Side-chain swaps in a minibinder against protein kinase C

The target is protein kinase C from Chromadorea, possibly a single domain of it: MSQLFNGHLKIRLIEAVDIRPTEWSKRFNNNNGAENILLDSYVNIDCDDEYHIGQSSTKPKTNHPIWNEEFQYEVHEGKIMGFSVFHDCALPPDDFVANCRLYFSDLNISTPQDVWIDLEPHGRLHVVIEIKGDLVLEG

The starting design is a 64-residue minibinder: MRILLSPETAREIKREMKELVEEIMEEDEDIYAFFYFRREEEGGRETYFFSFYVWRRDDEARER

Backbone model:
Amino acid sequence: MSQLFNGHLKIRLIEAVDIRPTEWSKRFNNNNGAENILLDSYVNIDCDDEYHIGQSSTKPKTNHPIWNEEFQYEVHEGKIMGFSVFHDCALPPDDFVANCRLYFSDLNISTPQDVWIDLEPHGRLHVVIEIKGDLVLEG
Amino acid sequence: MRILLSPETAREIKREMKELVEEIMEEDEDIYAFFYFRREEEGGRETYFFSFYVWRRDDEARER
Repeated sequence: MSQLFNGHLKIRLIEAVDIRPTEWSKRFNNNNGAENILLDSYVNIDCDDEYHIGQSSTKPKTNHPIWNEEFQYEVHEGKIMGFSVFHDCALPPDDFVANCRLYFSDLNISTPQDVWIDLEPHGRLHVVIEIKGDLVLEG
Repeated sequence: MRILLSPETAREIKREMKELVEEIMEEDEDIYAFFYFRREEEGGRETYFFSFYVWRRDDEARER
């Protein structure tokens, strides 16, 4: 029993802190080794682990990327928005860094919310989110 | 990886992989897994992108 959101979503993706390479990334070593790697990070934003909302620019050589980028999306029966941080590799595939999820039902309608969200496995994401629309019960 | 699949097959893969991630992490607390999936539209065609990651957690990852 969960709520679905219909309406307009605005996201300001501000920054991330304390992100770092995963142990997966450390196996493929670059010039400095895994614990010394500075990330070239970007964020994919998706609705319900399927519908792409947007992708941020890559912020090179920093574990404190500051994007300050805005995204807008019309949500149709959306349940979860996801933020997935990747390291932009010279050769695909890009490395996973961290992720977090946010339920639309946990947000206040029509009020911008400036929040820090814990990233898994490491870090925190700073965003401002505003939704304008309606929450309805899923059957 | 990008693959041309029917939407039904793509959603089946999405569901099965998400269940697998949960099983892996439940069976071994030292292992972390992540499955990323999205639908893409390119030139009027739908394709699906997905990635799967599995690795051993470091000590700091276990603090949650």

The site lies across several strands of the target and their adjoining loops. One side is an acidic stretch, Asp48, Asp49 and Glu50, followed by Tyr51 and His52. The middle is a strand surface bearing Asn44, Asp46, Ser84, Phe86, Phe96, Asn99 and Arg101, and the other side includes Thr22, Glu23, Glu120 and Pro121. The binder meets this surface mainly with its second and third strands and with basic residues on its first helix.

All structures, and the direction of every change in binding, come from computation and have not been checked by experiment. Each candidate is built on the best design so far, called the working design, and is compared with it.

The first candidate is F35Y/F37V, both on the binder's second strand. Phe35 has no steady contact with the target, while Phe37 rests against target Glu50. The pair is predicted to be strongly deleterious, and no reliable bound structure emerges. Valine may be too small to replace the ring beside Glu50, but the two swaps cannot be judged separately.

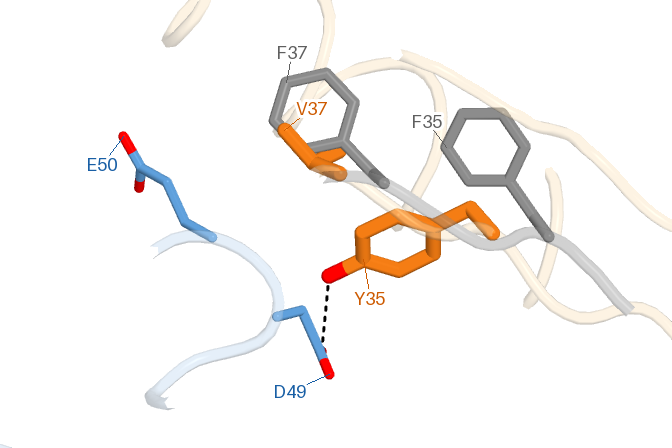
F37V and F35Y near target Asp49 and Glu50, with old side chains in gray, new ones in orange and target residues in blue. Dashes in these pictures mark polar contacts in a single prediction; the description keeps to bonds found in a majority of the models.

Next comes K18V/F35Y/D59P. Binder Lys18, on the first helix, forms a salt bridge with target Asp49 and lies near the like charge of target Arg101; Phe35 and the second helix's Asp59 make no lasting contact. This set is also predicted to be strongly deleterious, leaving the binder without a trustworthy placement. Losing the salt bridge or putting proline in a helix could each contribute.

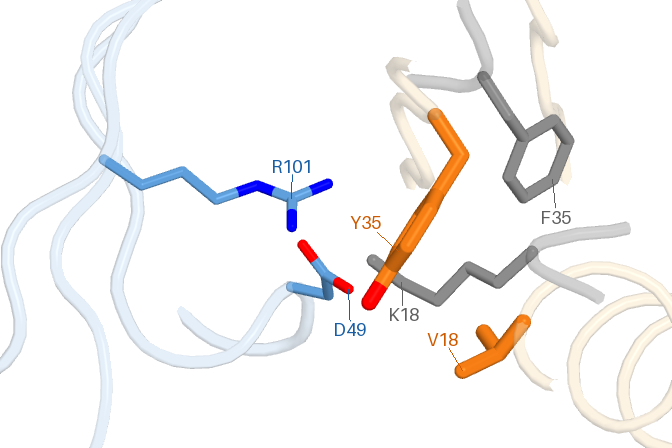
F35Y and K18V with target Asp49 and Arg101.

K14S/R56H alters another lysine of the first helix. Binder Lys14 hydrogen-bonds to the backbone of target Asp48, lies against Asp49 and pairs with Glu50, whereas binder Arg56 only grazes target Glu23. The candidate is predicted to be deleterious, and its bound position is uncertain. A likely cost is that serine has neither the reach nor the charge to engage the acidic stretch.

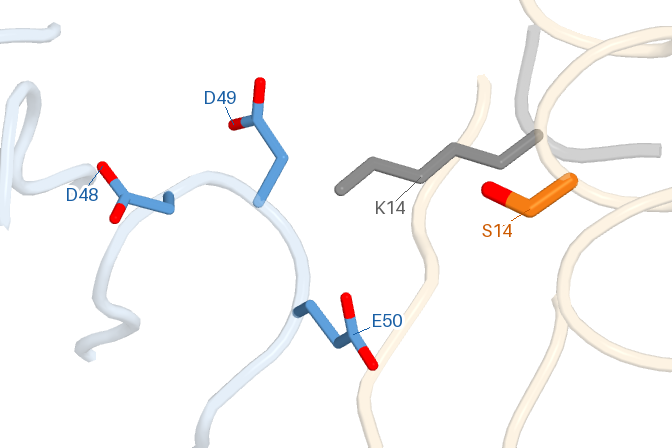
K14S beside target Asp48, Asp49 and Glu50.

M17L/K18E/T47V reverses the charge of binder Lys18, the partner of target Asp49, and changes Met17 and Thr47, which have no steady target contact. The predicted effect is deleterious, with no dependable complex to inspect. Glutamate might be repelled by Asp49, though the other swaps could also matter.

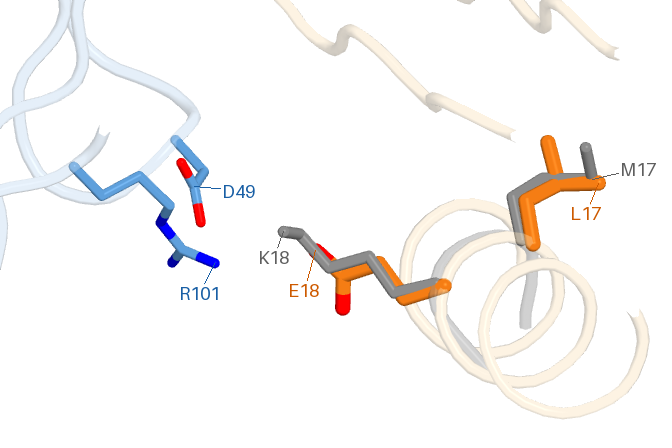
K18E and M17L with target Asp49 and Arg101.

K14I/F34M/W55F involves three parts of the interface. Binder Lys14 engages the acidic stretch, Phe34 lies on target Phe96 and Asn99, and Trp55, on the third strand, covers target Thr22, Glu23, Trp24 and Phe96. Together the swaps are predicted to be strongly deleterious. No clear binding mode remains, and the loss cannot be assigned to any one of them.

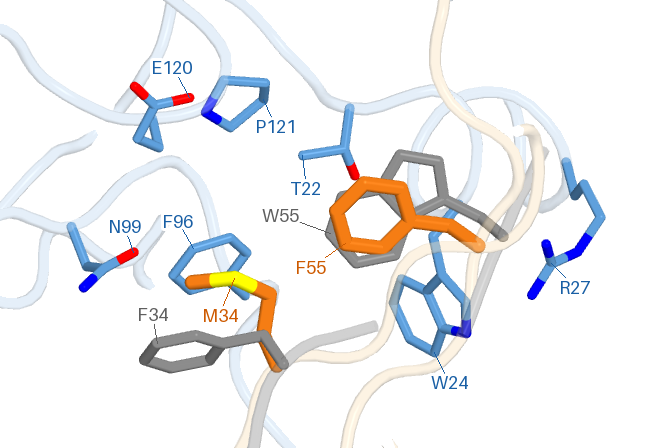
W55F and F34M laid onto the working design's pose, with target Thr22, Trp24, Phe96 and Asn99.

K18R/E60Q keeps a positive charge opposite target Asp49 and neutralizes binder Glu60, a second-helix residue outside the interface. It is predicted to be deleterious. Arg18 retains both the salt bridge to Asp49 and the proximity to target Arg101, and Gln60 gains no partner, so the contacts do not explain the decline.

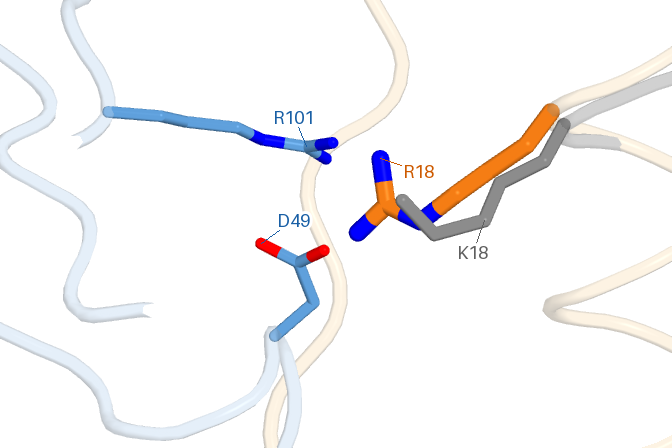
K18R beside target Asp49 and Arg101.

F37R/R38L/R39D rewrites a run of the binder's second strand. Phe37 touches target Glu50, Arg38 leans on target His52, and Arg39 lies along target Glu50 and Tyr51, sharing a backbone hydrogen bond with Glu50. The prediction is a strongly deleterious change, without a credible bound arrangement. Aspartate next to an already acidic stretch is one plausible cause among several.

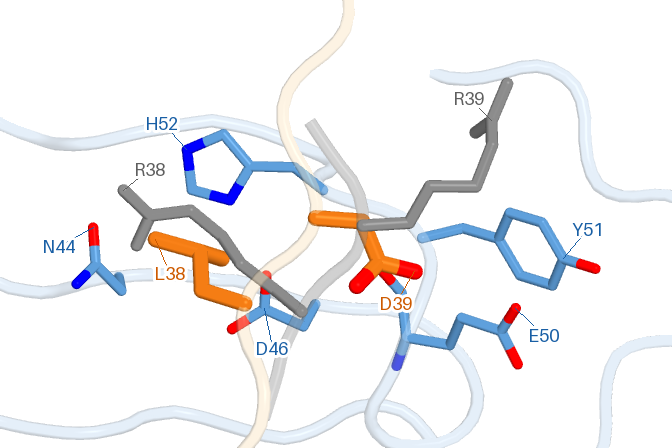
R38L and R39D laid onto the working design's pose, with target Glu50, Tyr51 and His52.

F37Q/R39K/Y53L changes two of the same neighbours of target Glu50, along with binder Tyr53. That third-strand residue contacts target Trp24, Phe86, Asp95 and Phe96 and hydrogen-bonds to the backbone of Asp94. The combination is predicted to be strongly deleterious, and the binder cannot be placed with confidence. Removing two aromatic rings probably gives up useful packing.

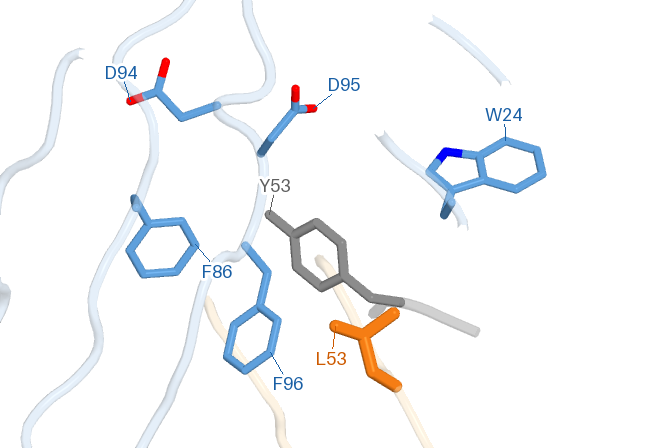
Y53L among target Trp24, Phe86, Asp94, Asp95 and Phe96.

K14H/R38H/Y53K replaces the binder's lysine at the acidic stretch, its arginine on target His52 and its tyrosine against target Phe86 and Phe96. Again the swaps are predicted to be strongly deleterious, and no reliable complex results. Histidine is mostly uncharged at neutral pH, and lysine brings a charge to an aromatic patch, so either kind of change could be responsible.

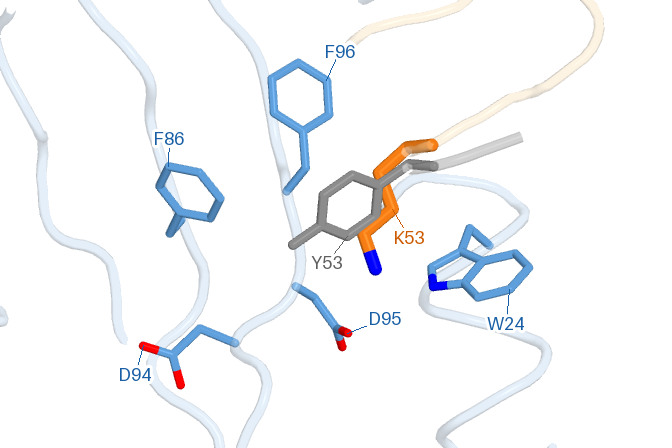
Y53K with target Trp24, Phe86, Asp94, Asp95 and Phe96.

In K14Y/R64L, both original binder residues form salt bridges, Lys14 with target Glu50 and the terminal Arg64 with target Glu120. A strongly deleterious effect is predicted, with the bound geometry unresolved. Neither replacement can pair with a carboxylate as a charge partner, which suggests that matching the target's acids matters. The starting sequence is still the working design.

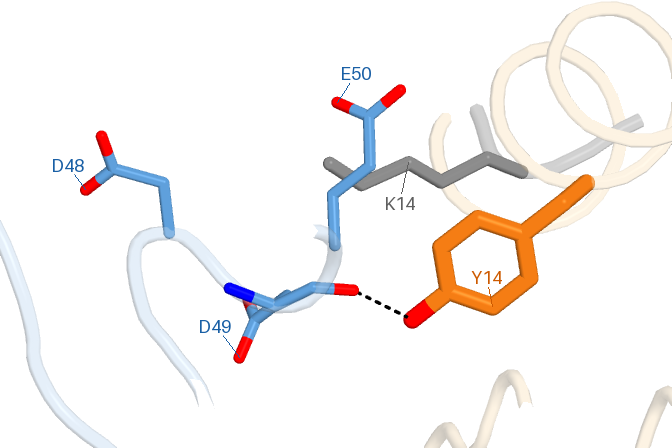
K14Y beside target Asp48, Asp49 and Glu50.

E23R/S51Q/W55F changes the binder's own Glu23 and Ser51, neither in steady contact with the target, and Trp55, which covers target Thr22, Glu23, Trp24 and Phe96. This candidate is predicted to be beneficial and becomes the working design. Phe55 sits against target Thr22, Phe96 and Pro121, Gln51 brushes target Pro93, and Arg23 has no steady partner. Binder Tyr53 loses its contact with target Trp24, and binder Asp58 no longer lies against the like-charged target Glu23. Relief of that repulsion may help, as may a more positive binder facing an acidic site. W55F was also part of an earlier losing set, so it cannot take the credit alone.

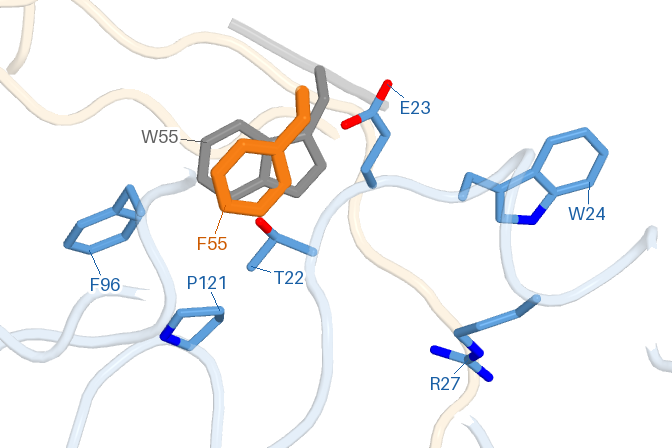
W55F with target Thr22, Glu23, Trp24, Phe96 and Pro121.

Y32E/F34A/R57T is built on this new background. Binder Tyr32 lies against target Phe96, Glu120 and Pro121, Phe34 meets target Phe96 and Asn99, and the loop residue Arg57 skims target Glu120 and Pro121. The set is predicted to be strongly deleterious and yields no convincing complex. It probably uncovers Phe96 while also bringing a negative charge close to Glu120.

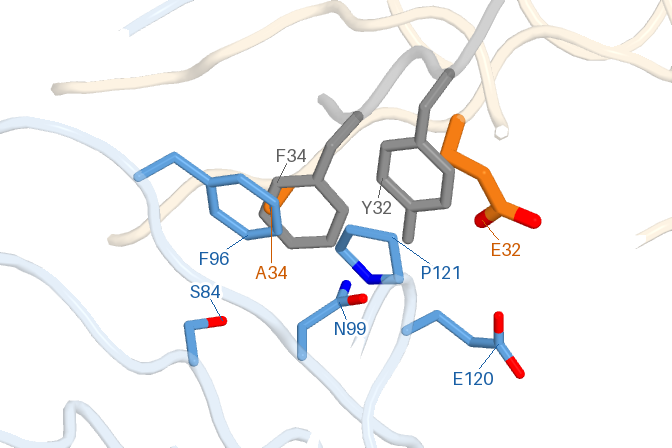
F34A and Y32E with target Phe96, Asn99, Glu120 and Pro121.

F34T/F35Y/V54A again replaces the binder ring on target Phe96 and Asn99, together with Phe35 and Val54, which lack steady contacts. The swaps are predicted to be beneficial, and all three are carried forward. Thr34 still touches Phe96 and Asn99 and adds hydrogen bonds to target Asn99 and Arg101. Tyr35 lies against target Asp49 and Arg101, hydrogen-bonding to Asp49 and, through its backbone, to Arg101. Ala54 stays out of the interface.

Nearby contacts shift as well. Binder Phe37 now rests on target Asp49 instead of Glu50 and forms a backbone hydrogen bond with Glu50, binder Arg38 gains a hydrogen bond to target His52, and binder Lys18 leaves both Asp49 and Arg101. The gain plausibly comes from this richer polar network along the second strand. F35Y appeared in two losing candidates, so its value may depend on the swaps that accompany it.

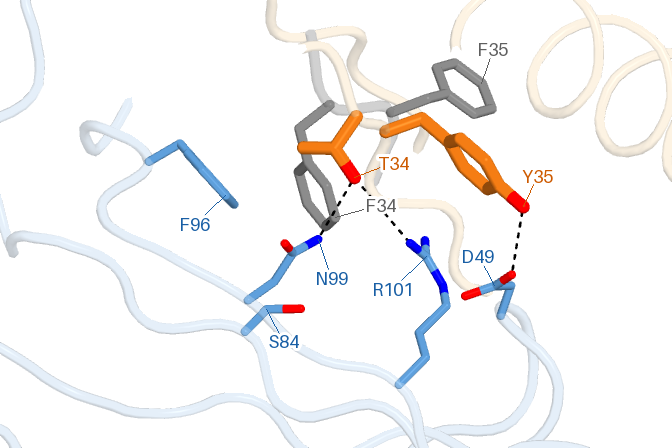
F34T and F35Y with target Asp49, Phe96, Asn99 and Arg101.

T34G/Y36R/E60T removes the new threonine's side chain, with its bonds to target Asn99 and Arg101, and changes the noncontacting Glu60. It also replaces binder Tyr36, which lies over target Asn44, Asp46, Ser84 and Phe86 and hydrogen-bonds to Asp46. The result is predicted to be strongly deleterious, with no well-defined binding mode. Glycine may loosen the strand, and arginine may fit poorly where a flat ring lay.

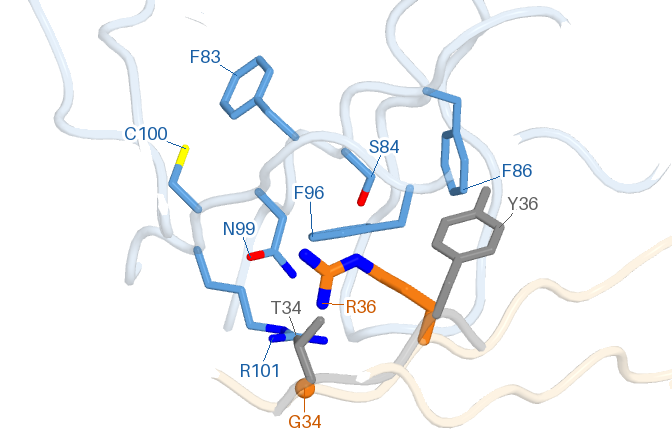
Y36R and T34G laid onto the working design's pose, with target Ser84, Phe86, Phe96, Asn99 and Arg101.

M17L/V21A changes two hydrophobic residues on the binder's first helix, neither of which holds a contact with the target. The pair is predicted to be beneficial and joins the working design. Leu17 and Ala21 make no steady target contact either, so the interface offers no direct explanation. Better seating of the helix against the binder's own strands is one possibility.

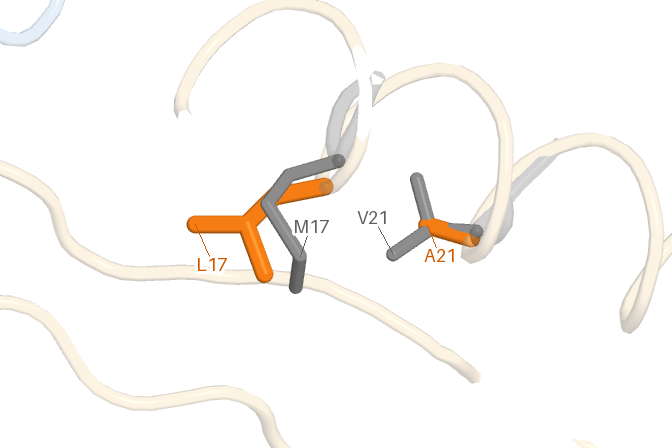
M17L and V21A on the binder, with no target residue close enough to be drawn.

Y32R/R38K/R39P acts at both ends of the second strand's contact surface. Binder Tyr32 touches target Phe96, Glu120 and Pro121 and by now hydrogen-bonds to Asn99. Arg38 bonds to target His52, and Arg39 pairs its backbone with target Glu50. These swaps are predicted to be strongly deleterious, and the binder finds no reliable position. Proline is a natural suspect because it lacks a backbone NH and disrupts strands, although losing the Tyr32 ring could matter as much.

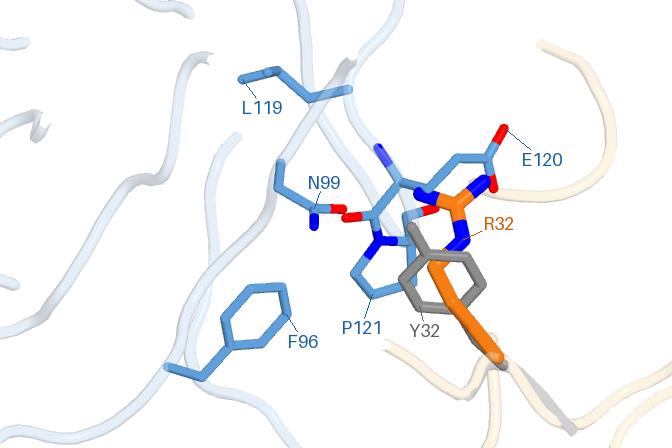
Y32R laid onto the working design's pose, with target Phe96, Asn99, Glu120 and Pro121.

F37Y/R39L/F55H changes the two binder residues whose backbones bond to target Glu50, plus Phe55, which lies on target Thr22 and Phe96. The candidate is predicted to be strongly deleterious, and its contacts cannot be read with confidence. The more polar histidine may suit Phe96 less well, and leucine removes a positive charge beside the acidic stretch, but no swap is tested alone.

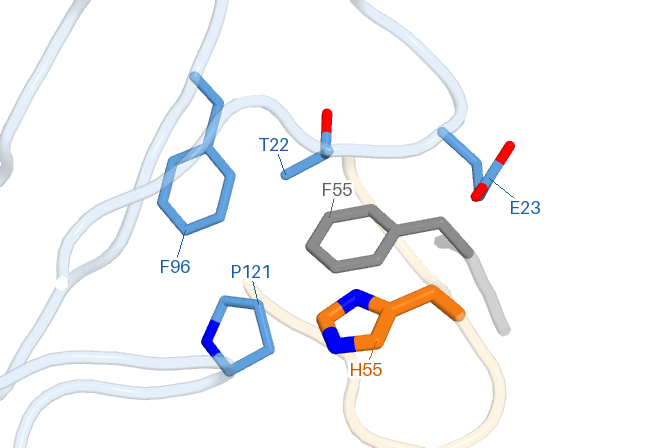
F55H with target Thr22, Glu23, Phe96 and Pro121.

The best design overall is the one reached with M17L/V21A. It carries M17L/V21A/E23R/F34T/F35Y/S51Q/V54A/W55F, has a confidently modelled interface, and is predicted to bind far better than the start.

Its sequence is: MRILLSPETAREIKRELKELAERIMEEDEDIYATYYFRREEEGGRETYFFQFYAFRRDDEARER

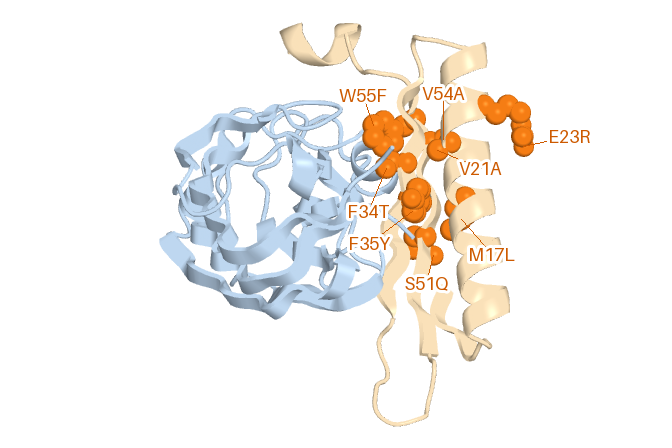
The whole final complex, with the target in pale blue, the binder in pale orange and side chains that differ from the start as orange spheres.

The predictions favor a binder whose second strand carries the interface. They favor threonine at binder position 34, bonding to target Asn99 and Arg101, together with tyrosine at 35, reaching target Asp49. Tyr36 covers the middle of the site, Phe37 and Arg39 pair their backbones with target Glu50, and Arg38 bonds to target His52. Aromatic side chains at binder positions 32, 53 and 55 surround target Phe96, with phenylalanine sufficient at 55. Positive charges meet the acids on either side, binder Lys14 at target Glu50 and binder Arg57 at target Glu120, while binder Tyr48 adds packing against Glu50. Positions outside the interface, such as 17 and 21, can also improve predicted binding.

The predictions disfavor sets of swaps that replace Lys14, disturb positions 37 to 39, put charged residues in place of the tyrosines at 32, 36 or 53, or introduce glycine or proline into the second strand. Every candidate combines several swaps, so these preferences are firmer for the combinations than for any single residue.